Mutating a nanobody against a VOC family protein

The target was a VOC family protein from Alphaproteobacteria, or possibly one domain of it: MPSPFVWFDNIGTKRNETTDFLGKTFGWSANDIGPMTFLTDEGELPFAATCDSMEGVSGWVPYIEVEDLELAVANAVTNGAKVIAENLIGPAGTATFMQDPGDAPLALWKRGEMAKP

The starting nanobody was: QVQLQESGGGLVQPGGSLRLSCAASGFTFSNIYDSWVRQAPGEGREWVSSINYDGSKIYYADSVKGRFTIARDNVKNTLYLLMDSLKSDDTAVYYCARFAQFSPDPGAAYWGQGTQVTVSS

The predicted pose of the binder on its target:
């Protein structure tokens, strides 16, 4: 059964220390492009990035793909989520970052046209 | 919808300077950053520098720190790369690219067509 998580960001104030730790500990390779460093397991496509800080977000943030971002966010808010950053538009799609009622971060993401390799 | 077009490349002697420009059109978004990426003959693409939309965050590759300056003019929708103290190993095609922070697909970006910089005596 496929995972509902499609991507991960690691967001924090000590990004370089985290990236170095992940490389030394797990052998993941890192491709730095400034505000993001993409992480690849051996011989695989990237699955995650370490990222510069976002206010109100820290740690690993899983992405859950949704078909209708507005409806998914509205449903999440009805169920107690707090939106942190809404409608972050990019070429791969649009993300909304939130905390669930237990204060755990997640992103809801609608796939855009450029999202395939 | 986003279009990027580089200009300003050319032939320059070692120690010389160039200014690259990237004209952007299309929509913007709050989480964008614009980047310069270069590709030398027979090599992969190498990230050079990035700047966020309001210019408050600027990043440089170690190989260019202290020699290159990235800037943007949001009135003209133009990204710049000021290159000083050029060396022969700066020879490459330079691309501008528009990325979004917090984007799951590293291959998903808007790219320009590139401008050739050649540093040769």
């Amino acid at each position: 059964m496929p995972s509902p998580f499609v991507w991960f960001d690691n967001i924090g104030t000590k990004r370089n220390e985290t990236t170095d730790f992940l490389g030394k500990t797990f052998g993941w390779s890192a491709n730095d492009i400034g505000p993001m460093t993409f992480l690849t397991d051996e011989g695989e496509l990237p699955f995650a990035a370490t990222c510069d800080s976002m206010e109100g977000v820290s740690g690993w943030v899983p992405y859950i793909e949704v078909e209708d971002l507005e409806l998914a966010v509205a449903n999440a808010v009805t169920n107690g989520a707090k939106v942190i950053a809404e409608n972050l538009i990019g070429p791969a799609g649009t993300a909304t970052f939130m905390q669930d009622p237990g204060d755990a971060p997640l992103a809801l993401w609608k796939r855009g046209e450029m999202a395939k390799p | 919808q986003v279009q990027l077009q580089e200009s300003g490349g050319g032939l320059v002697q070692p120690g010389g300077s160039l200014r690259l420009s990237c004209a952007a059109s299309g929509f913007t978004f709050s989480n964008i950053y614009d980047s310069w990426v270069r590709q030398a003959p027979g090599e992969g693409r190498e990230w050079v520098s990035s700047i966020n939309y309001d210019g408050s965050k600027i990043y440089y590759a170690d190989s260019v720190k202290g020699r290159f300056t990235i800037a943007r003019d949001n009135v003209k929708n133009t990204l710049y790369l000021l290159m000083d103290s050029l060396k022969s190993d700066d020879t490459a095609v330079y691309y501008c690219a528009r990325f979004a922070q917090f984007s799951p697909d590293p291959g998903a970006a808007y790219w320009g067509q590139g401008t050739q910089v050649t540093v040769s005596s």

The site lay across several strands and their adjoining loops. On the target, Trp7, Tyr63 and Trp109 formed an aromatic patch, while Ile11, Cys51, Met54 and Phe97 lined a hydrophobic pocket, and the nanobody's CDR3 reached both. CDR1 met the target's stretch from Leu88 to Ala92, and CDR2 lay against its Ile33, Gly34 and Pro35. All structures and outcomes here came from computation, and none was tested at the bench. Residues are numbered sequentially along each chain, without an antibody numbering scheme. Each step was compared with the running best, initially the starting design.

The first step, P104W in CDR3, greatly reduced predicted binding. The proline had rested against the target's Trp7, Tyr63 and Trp109, and with tryptophan there the nanobody could not be placed reliably. A compact proline ring sits well on aromatic faces and restrains the loop, so the replacement probably cost both fit and shape.

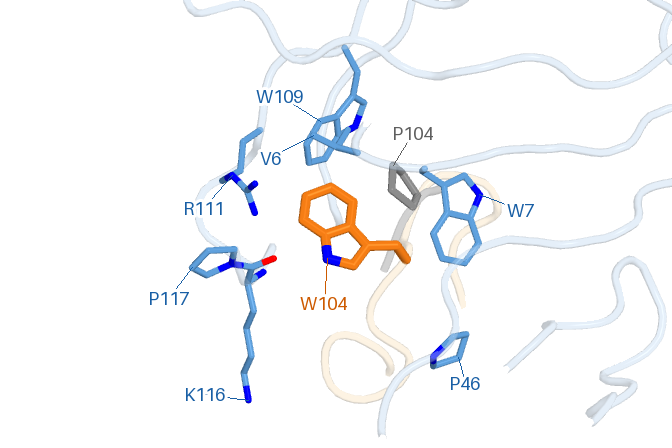
P104W near target Trp7, Pro46 and Trp109, with the old side chain in gray, the new one in orange and the target's residues in blue. Throughout, dashed lines are the polar contacts of just the one model drawn; a bond that most other predictions lack is treated as absent in the text.

N31M in CDR1 with F102L in CDR3 scored far below the start. The binder's Asn31 had touched target Leu88 and hydrogen-bonded to the backbone of Ile89, while its Phe102 had occupied the hydrophobic pocket. No dependable pose emerged. Either the loss of the amide or the smaller pocket residue could have been responsible.

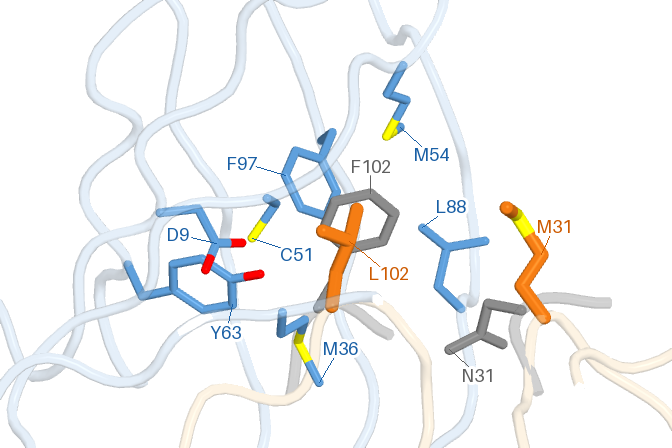
F102L and N31M, with target Cys51, Met54, Leu88 and Phe97.

Next came N31Y, F102V and P106A, and predicted binding was sharply reduced. Besides altering the same two positions, this removed a CDR3 proline that had lain against target Trp7, Phe38 and Pro46. Valine and alanine offer less packing surface than the residues they replaced, but the complex was too uncertain to show new contacts.

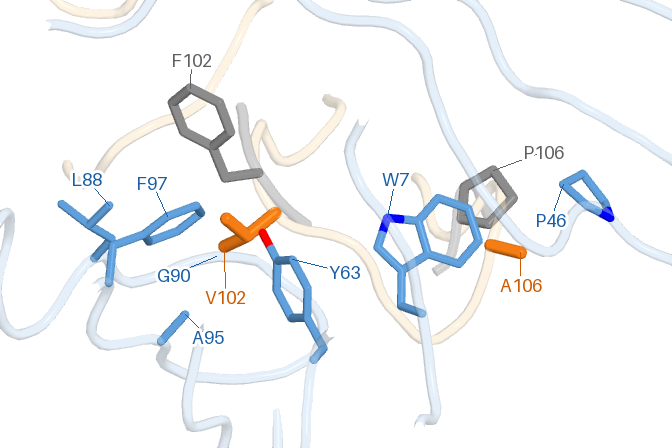
F102V and P106A, with target Trp7, Pro46, Tyr63 and Phe97.

Y59F in CDR2 left predicted binding essentially unchanged. The ring still lay on target Gly34 and Pro35, although the hydrogen bond to Asp52 went with the hydroxyl. That bond apparently contributed little, perhaps because water could satisfy the aspartate equally well. The mutation was not kept.

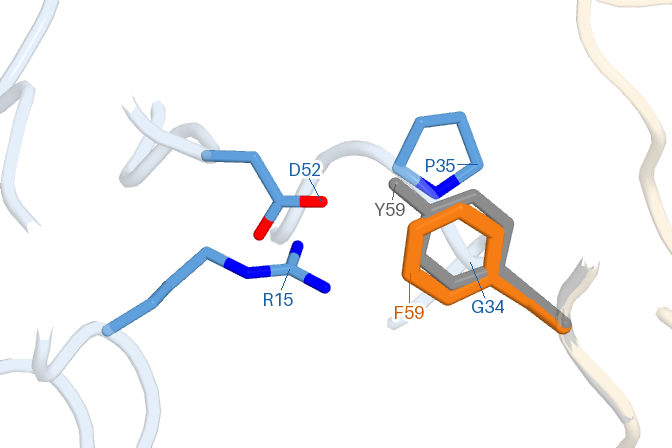
Y59F beside target Gly34, Pro35 and Asp52.

Combining Y33H in CDR1 with A100H and P104V in CDR3 gave a design that scored far below the start. The binder's Tyr33 had covered target Pro35, and Ala100 had only grazed target Met36 and the Ile89 to Pro91 stretch. There was no trustworthy pose to inspect. Losing Pro104 again was a plausible cause, though the histidines could also have contributed.

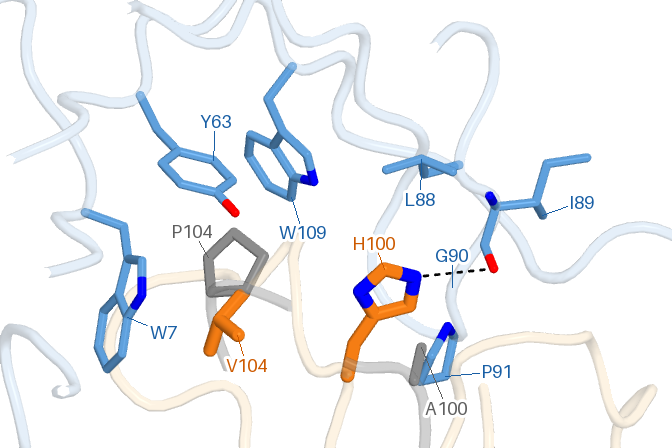
P104V and A100H, with target Trp7, Tyr63, Pro91 and Trp109.

With F102V and A109L, both in CDR3, predicted binding was greatly reduced. The nanobody adopted a different pose, in which Val102 had no consistent partner. Leu109 lay against the target's Asn31, Ile33 and Phe38, whereas the alanine had brushed Pro91 and Met114. A short, branched valine may have been unable to anchor the loop in the pocket.

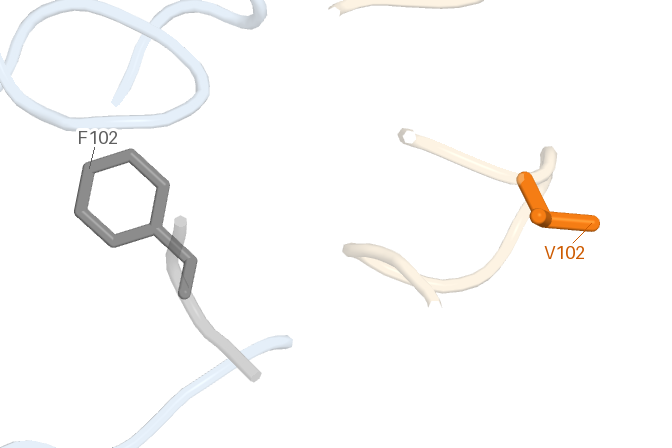
F102V with the old binder laid onto the new pose, where no target residue is near enough to be drawn.

Three CDR3 mutations, S103G, A108E and Y110F, improved predicted binding and gave a new running best. Ser103 had made only glancing contacts, but the Gly103 backbone hydrogen-bonded to target Trp7, Asp9 and Tyr63. Glu108 gave up the alanine's packing on target Pro91, Ala92 and Met114, and Phe110 kept Pro91 but not Met114. Elsewhere, the binder's Ser30 and Asn31 gained backbone bonds to target Ile89, while Phe102 lost its bond to Tyr63. Glycine plausibly let the main chain settle closer to the target, although its effect was not isolated.

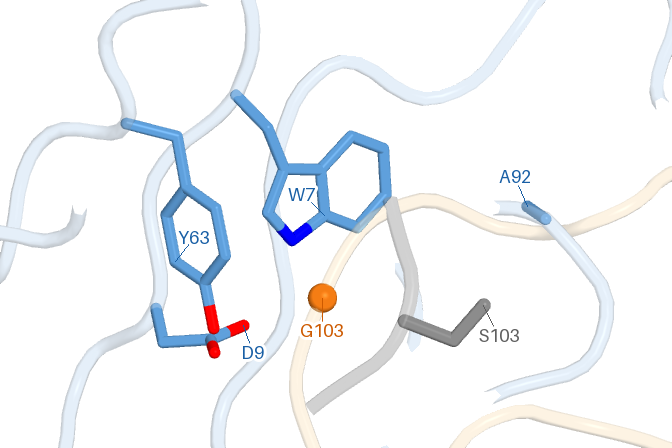
S103G among target Trp7, Asp9, Tyr63 and Ala92.

On that background, Q101A in CDR3 scored below the running best. The glutamine had barely reached target Met36 and Cys51, and the alanine was similarly peripheral, so local contacts did not explain the result. CDR1 lost contacts with target Leu88 and Ile89, which suggested an indirect effect on how the loops sat.

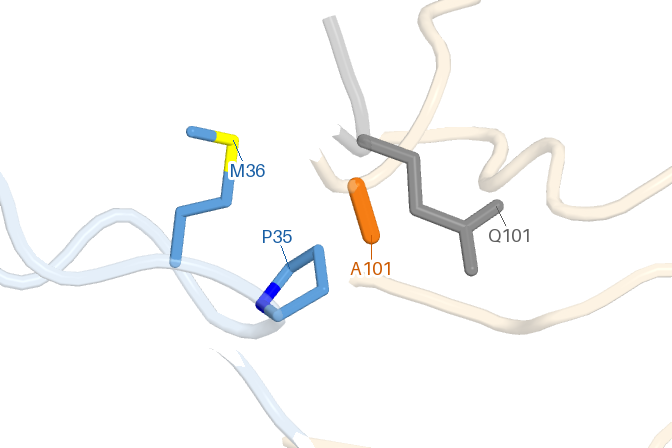
Q101A near target Pro35 and Met36.

The CDR3 pair R98I and D105F reduced predicted binding. Ile98 touched target Pro91 as the arginine had, and Phe105 added Trp7 to the aspartate's contacts with target Phe38 and Pro46. Meanwhile CDR1 lost some packing on target Ile89, Pro91 and Met36. The extra hydrophobic surface apparently did not make up for that, or for the removal of two charged side chains.

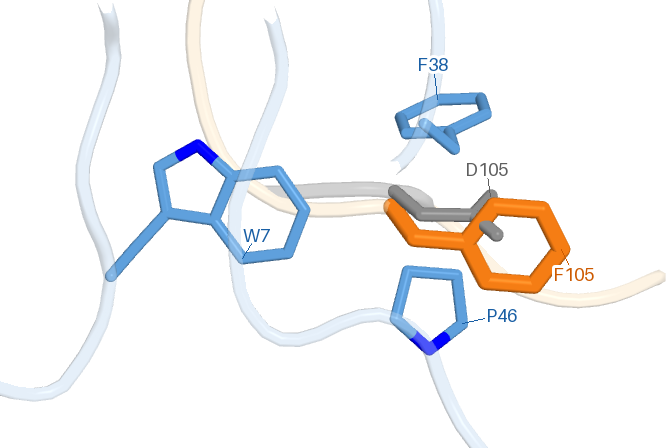
D105F against target Trp7, Phe38 and Pro46.

G103S together with D105G scored below the running best. Restoring serine removed the backbone bonds to target Trp7, Asp9 and Tyr63, and Gly105 retained little of the aspartate's packing. In CDR1, Ser30 took over from Asn31 against target Leu88 and Ile89. This fitted a preference for glycine at 103, with the second mutation as a confounder.

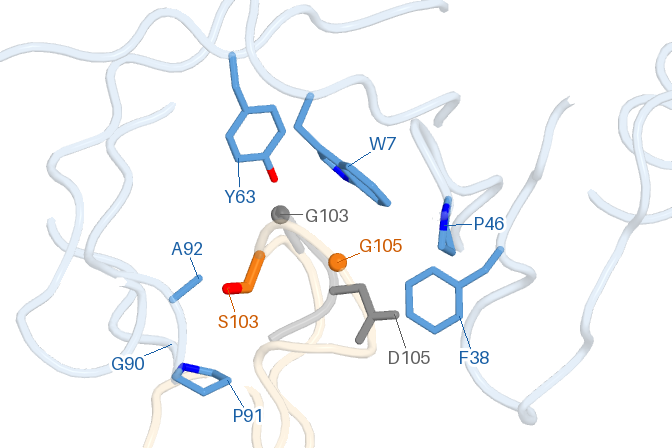
G103S and D105G, with target Trp7, Phe38, Pro46 and Tyr63.

When Y33I in CDR1 was paired with F102Y, predicted binding improved, and both were carried forward. Tyr102 kept the pocket contacts of phenylalanine and added hydrogen bonds to the backbone of target Asp52 and Ser53. The binder's new Ile33 still touched target Pro35 and Met36 but lost the old tyrosine's bond to Asp52. A hydroxyl reaching the polar rim of a greasy pocket was an attractive explanation, though either mutation could have supplied the gain.

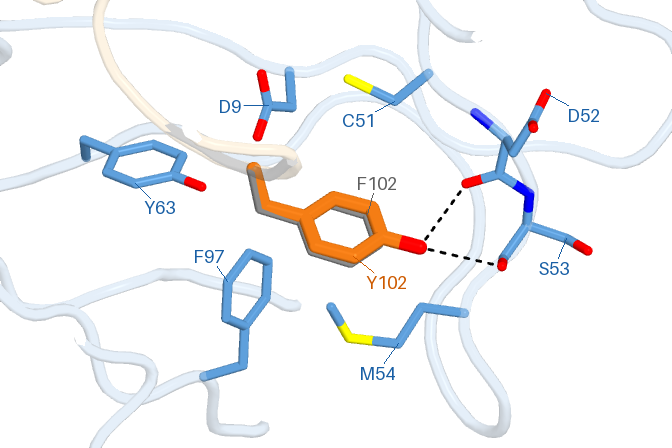
F102Y among target Cys51, Asp52, Ser53, Met54 and Phe97.

Two tryptophans, Y59W and G103W, scored far below this new running best. Trp59 lay on target Gly34 and Pro35 without bonding to Asp52, much like the harmless phenylalanine earlier. Trp103 rested on target Pro91 and Ala92, and the glycine's backbone bonds were gone. That made bulk at 103 the likelier cause.

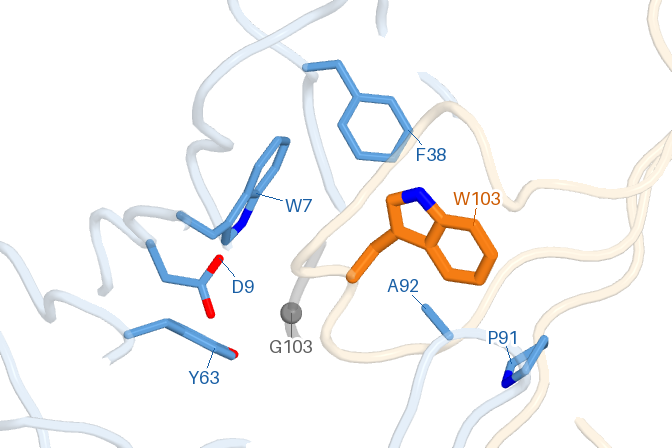
G103W with target Trp7, Asp9, Tyr63, Pro91 and Ala92.

D105W alone reduced predicted binding. The tryptophan kept the aspartate's contacts with target Trp7 and Phe38 and also reached Pro46, so lost packing was not the reason. As with the earlier phenylalanine, a large aromatic brought no evident benefit here. Aspartate may have better suited the loop's turn or its exposure to solvent.

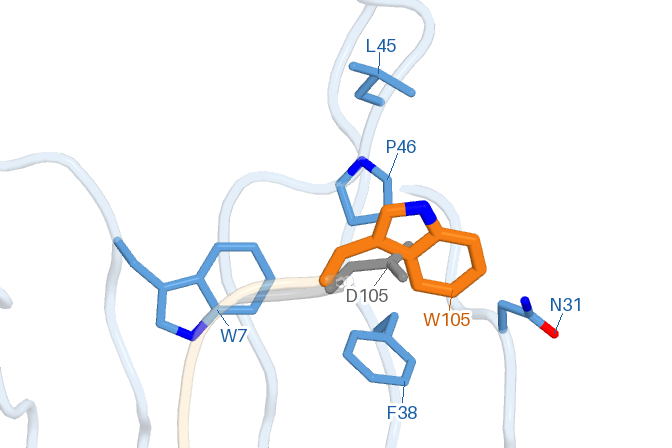
D105W near target Trp7, Phe38, Leu45 and Pro46.

The next step joined S35N in CDR1 to A100V and Y102P in CDR3, and it scored far below the running best. Ser35 had scarcely met target Ile33, and Ala100 had leaned on target Pro91. The mutant could not be positioned with confidence. Proline at 102 could offer neither the tyrosine's reach nor its hydroxyl, and may also have distorted the loop.

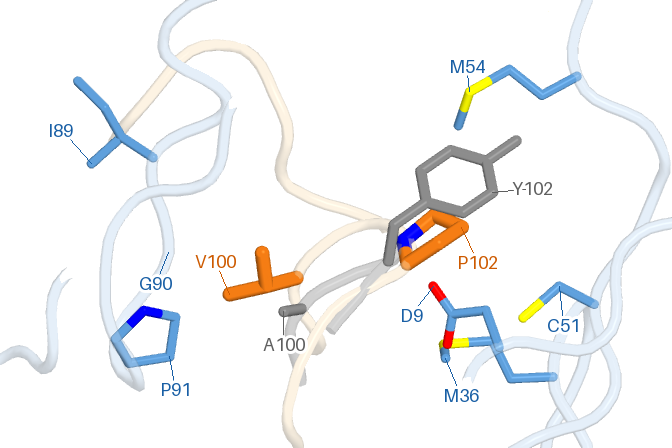
Y102P and A100V, with target Met36, Cys51, Met54 and Pro91.

F29S in CDR1 scored above the running best and replaced it. The phenylalanine had spread across target Ile89, Gly90 and Pro91, whereas serine hydrogen-bonded to the Ile89 backbone. The binder's Ile32 now packed against Gly90 and Pro91, although its Asn31 lost a backbone bond to Ile89 and its Ala100 came off Pro91. This gain belonged to a single mutation, probably because a small polar residue satisfied exposed backbone while leaving a neighbor room to pack.

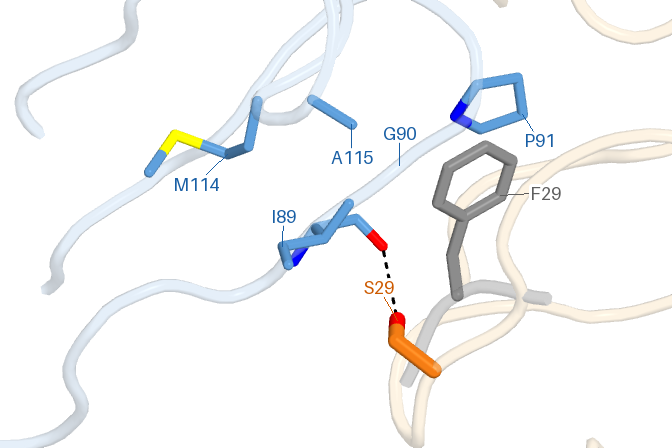
F29S beside target Ile89, Gly90 and Pro91.

Predicted binding was greatly reduced when Q101A, G103S and D105G were made together. Gln101 had touched target Met36, Gly103 had supplied its backbone bonds, and Asp105 had lain against target Trp7, Phe38 and Pro46. No credible pose remained. These mutations had already scored lower in two separate steps, and their costs seemed to accumulate.

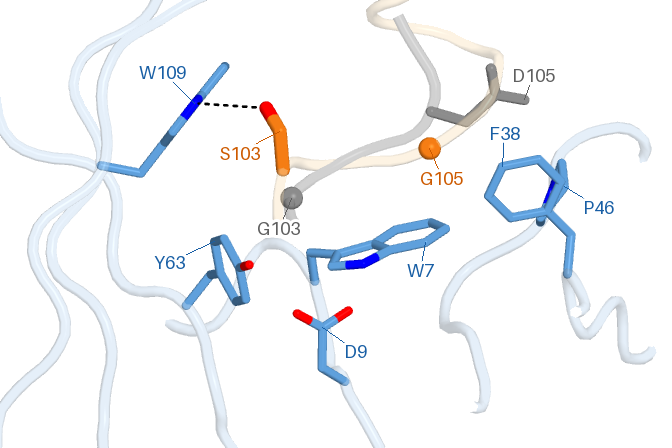
G103S and D105G, with target Trp7, Asp9, Phe38 and Tyr63.

F27Y and I32L in CDR1, accompanied by Y102R, scored far below the running best. Both CDR1 replacements kept their contacts along target Ile89 to Pro91. Arg102 still bonded to the backbone of target Asp52 and Ser53 and touched Met54 and Phe97, but it lost Ile11 and Cys51. The likely lesson was that bonds at the rim could not compensate for a charged, poorly fitting side chain in the pocket.

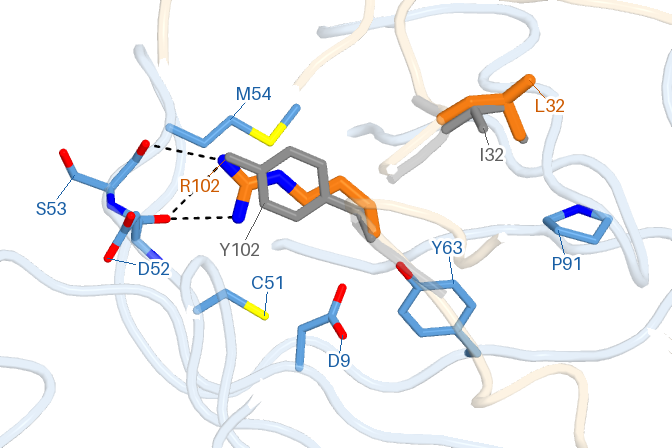
Y102R and I32L, with target Cys51, Asp52, Ser53, Met54 and Pro91.

One mutation in each CDR, S35I, S50M and R98V, strongly reduced predicted binding. Position 35 stayed marginal, and Val98 still met target Pro91. Met50 traded the serine's hydrogen bond to the backbone of target Ile33 for packing on Ile33 and Gly34, and framework Trp47 also lost its bond to that backbone. The methionine may have crowded a strand edge that needed polar partners, though the other mutations could have disturbed the nanobody itself.

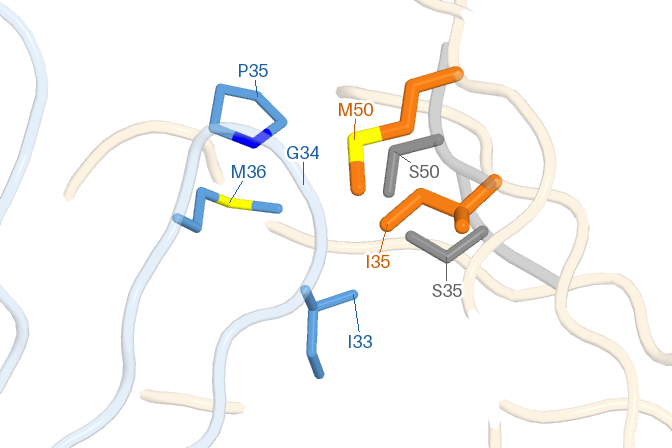
S50M and S35I beside target Ile33, Gly34, Pro35 and Met36.

The best design overall carried F29S, Y33I, F102Y, S103G, A108E and Y110F. It scored far above the start, and its interface was predicted with confidence.

Its sequence was: QVQLQESGGGLVQPGGSLRLSCAASGFTSSNIIDSWVRQAPGEGREWVSSINYDGSKIYYADSVKGRFTIARDNVKNTLYLLMDSLKSDDTAVYYCARFAQYGPDPGEAFWGQGTQVTVSS

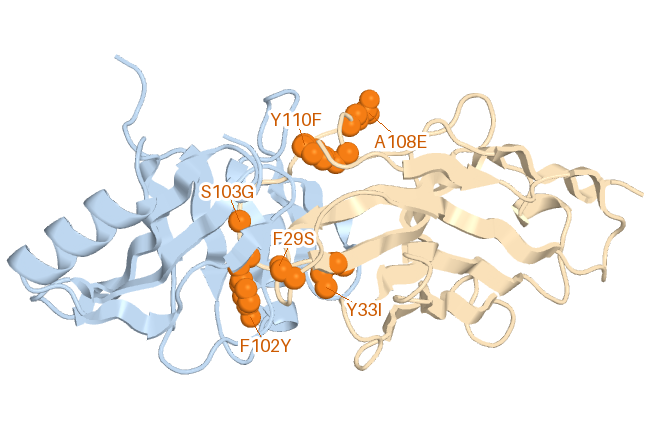
The whole final complex, with the target in pale blue, the binder in pale orange and the side chains that differ from the start as orange spheres.

Taken together, the predictions favored a binder built around the tip of CDR3. Position 102 did best as an aromatic residue in the target's Ile11, Cys51, Met54 and Phe97 pocket, with tyrosine also reaching the backbone at the rim. Glycine at 103 brought the main chain to target Trp7, Asp9 and Tyr63, and proline at 104 fitted the aromatic patch. The evidence for 102 and 103 was consistent but came entirely from combined mutations, whereas single mutations supported keeping Gln101, Pro104 and Asp105.

Around that core, the predictions favored small hydrogen-bonding side chains facing target backbone, with Ser29 at Ile89 and, less certainly, Ser50 at Ile33. The binder's Ile32 and Phe110 covered target Pro91, its Trp47 and Phe99 lay against target Ile33, and position 59 did about equally well with or without a hydroxyl on its ring. The changes to avoid, by these predictions, were small aliphatic or charged residues at 102, a side chain at 103, replacement of Pro104, and large aromatics at 105, where added hydrophobic contact came with reduced predicted binding.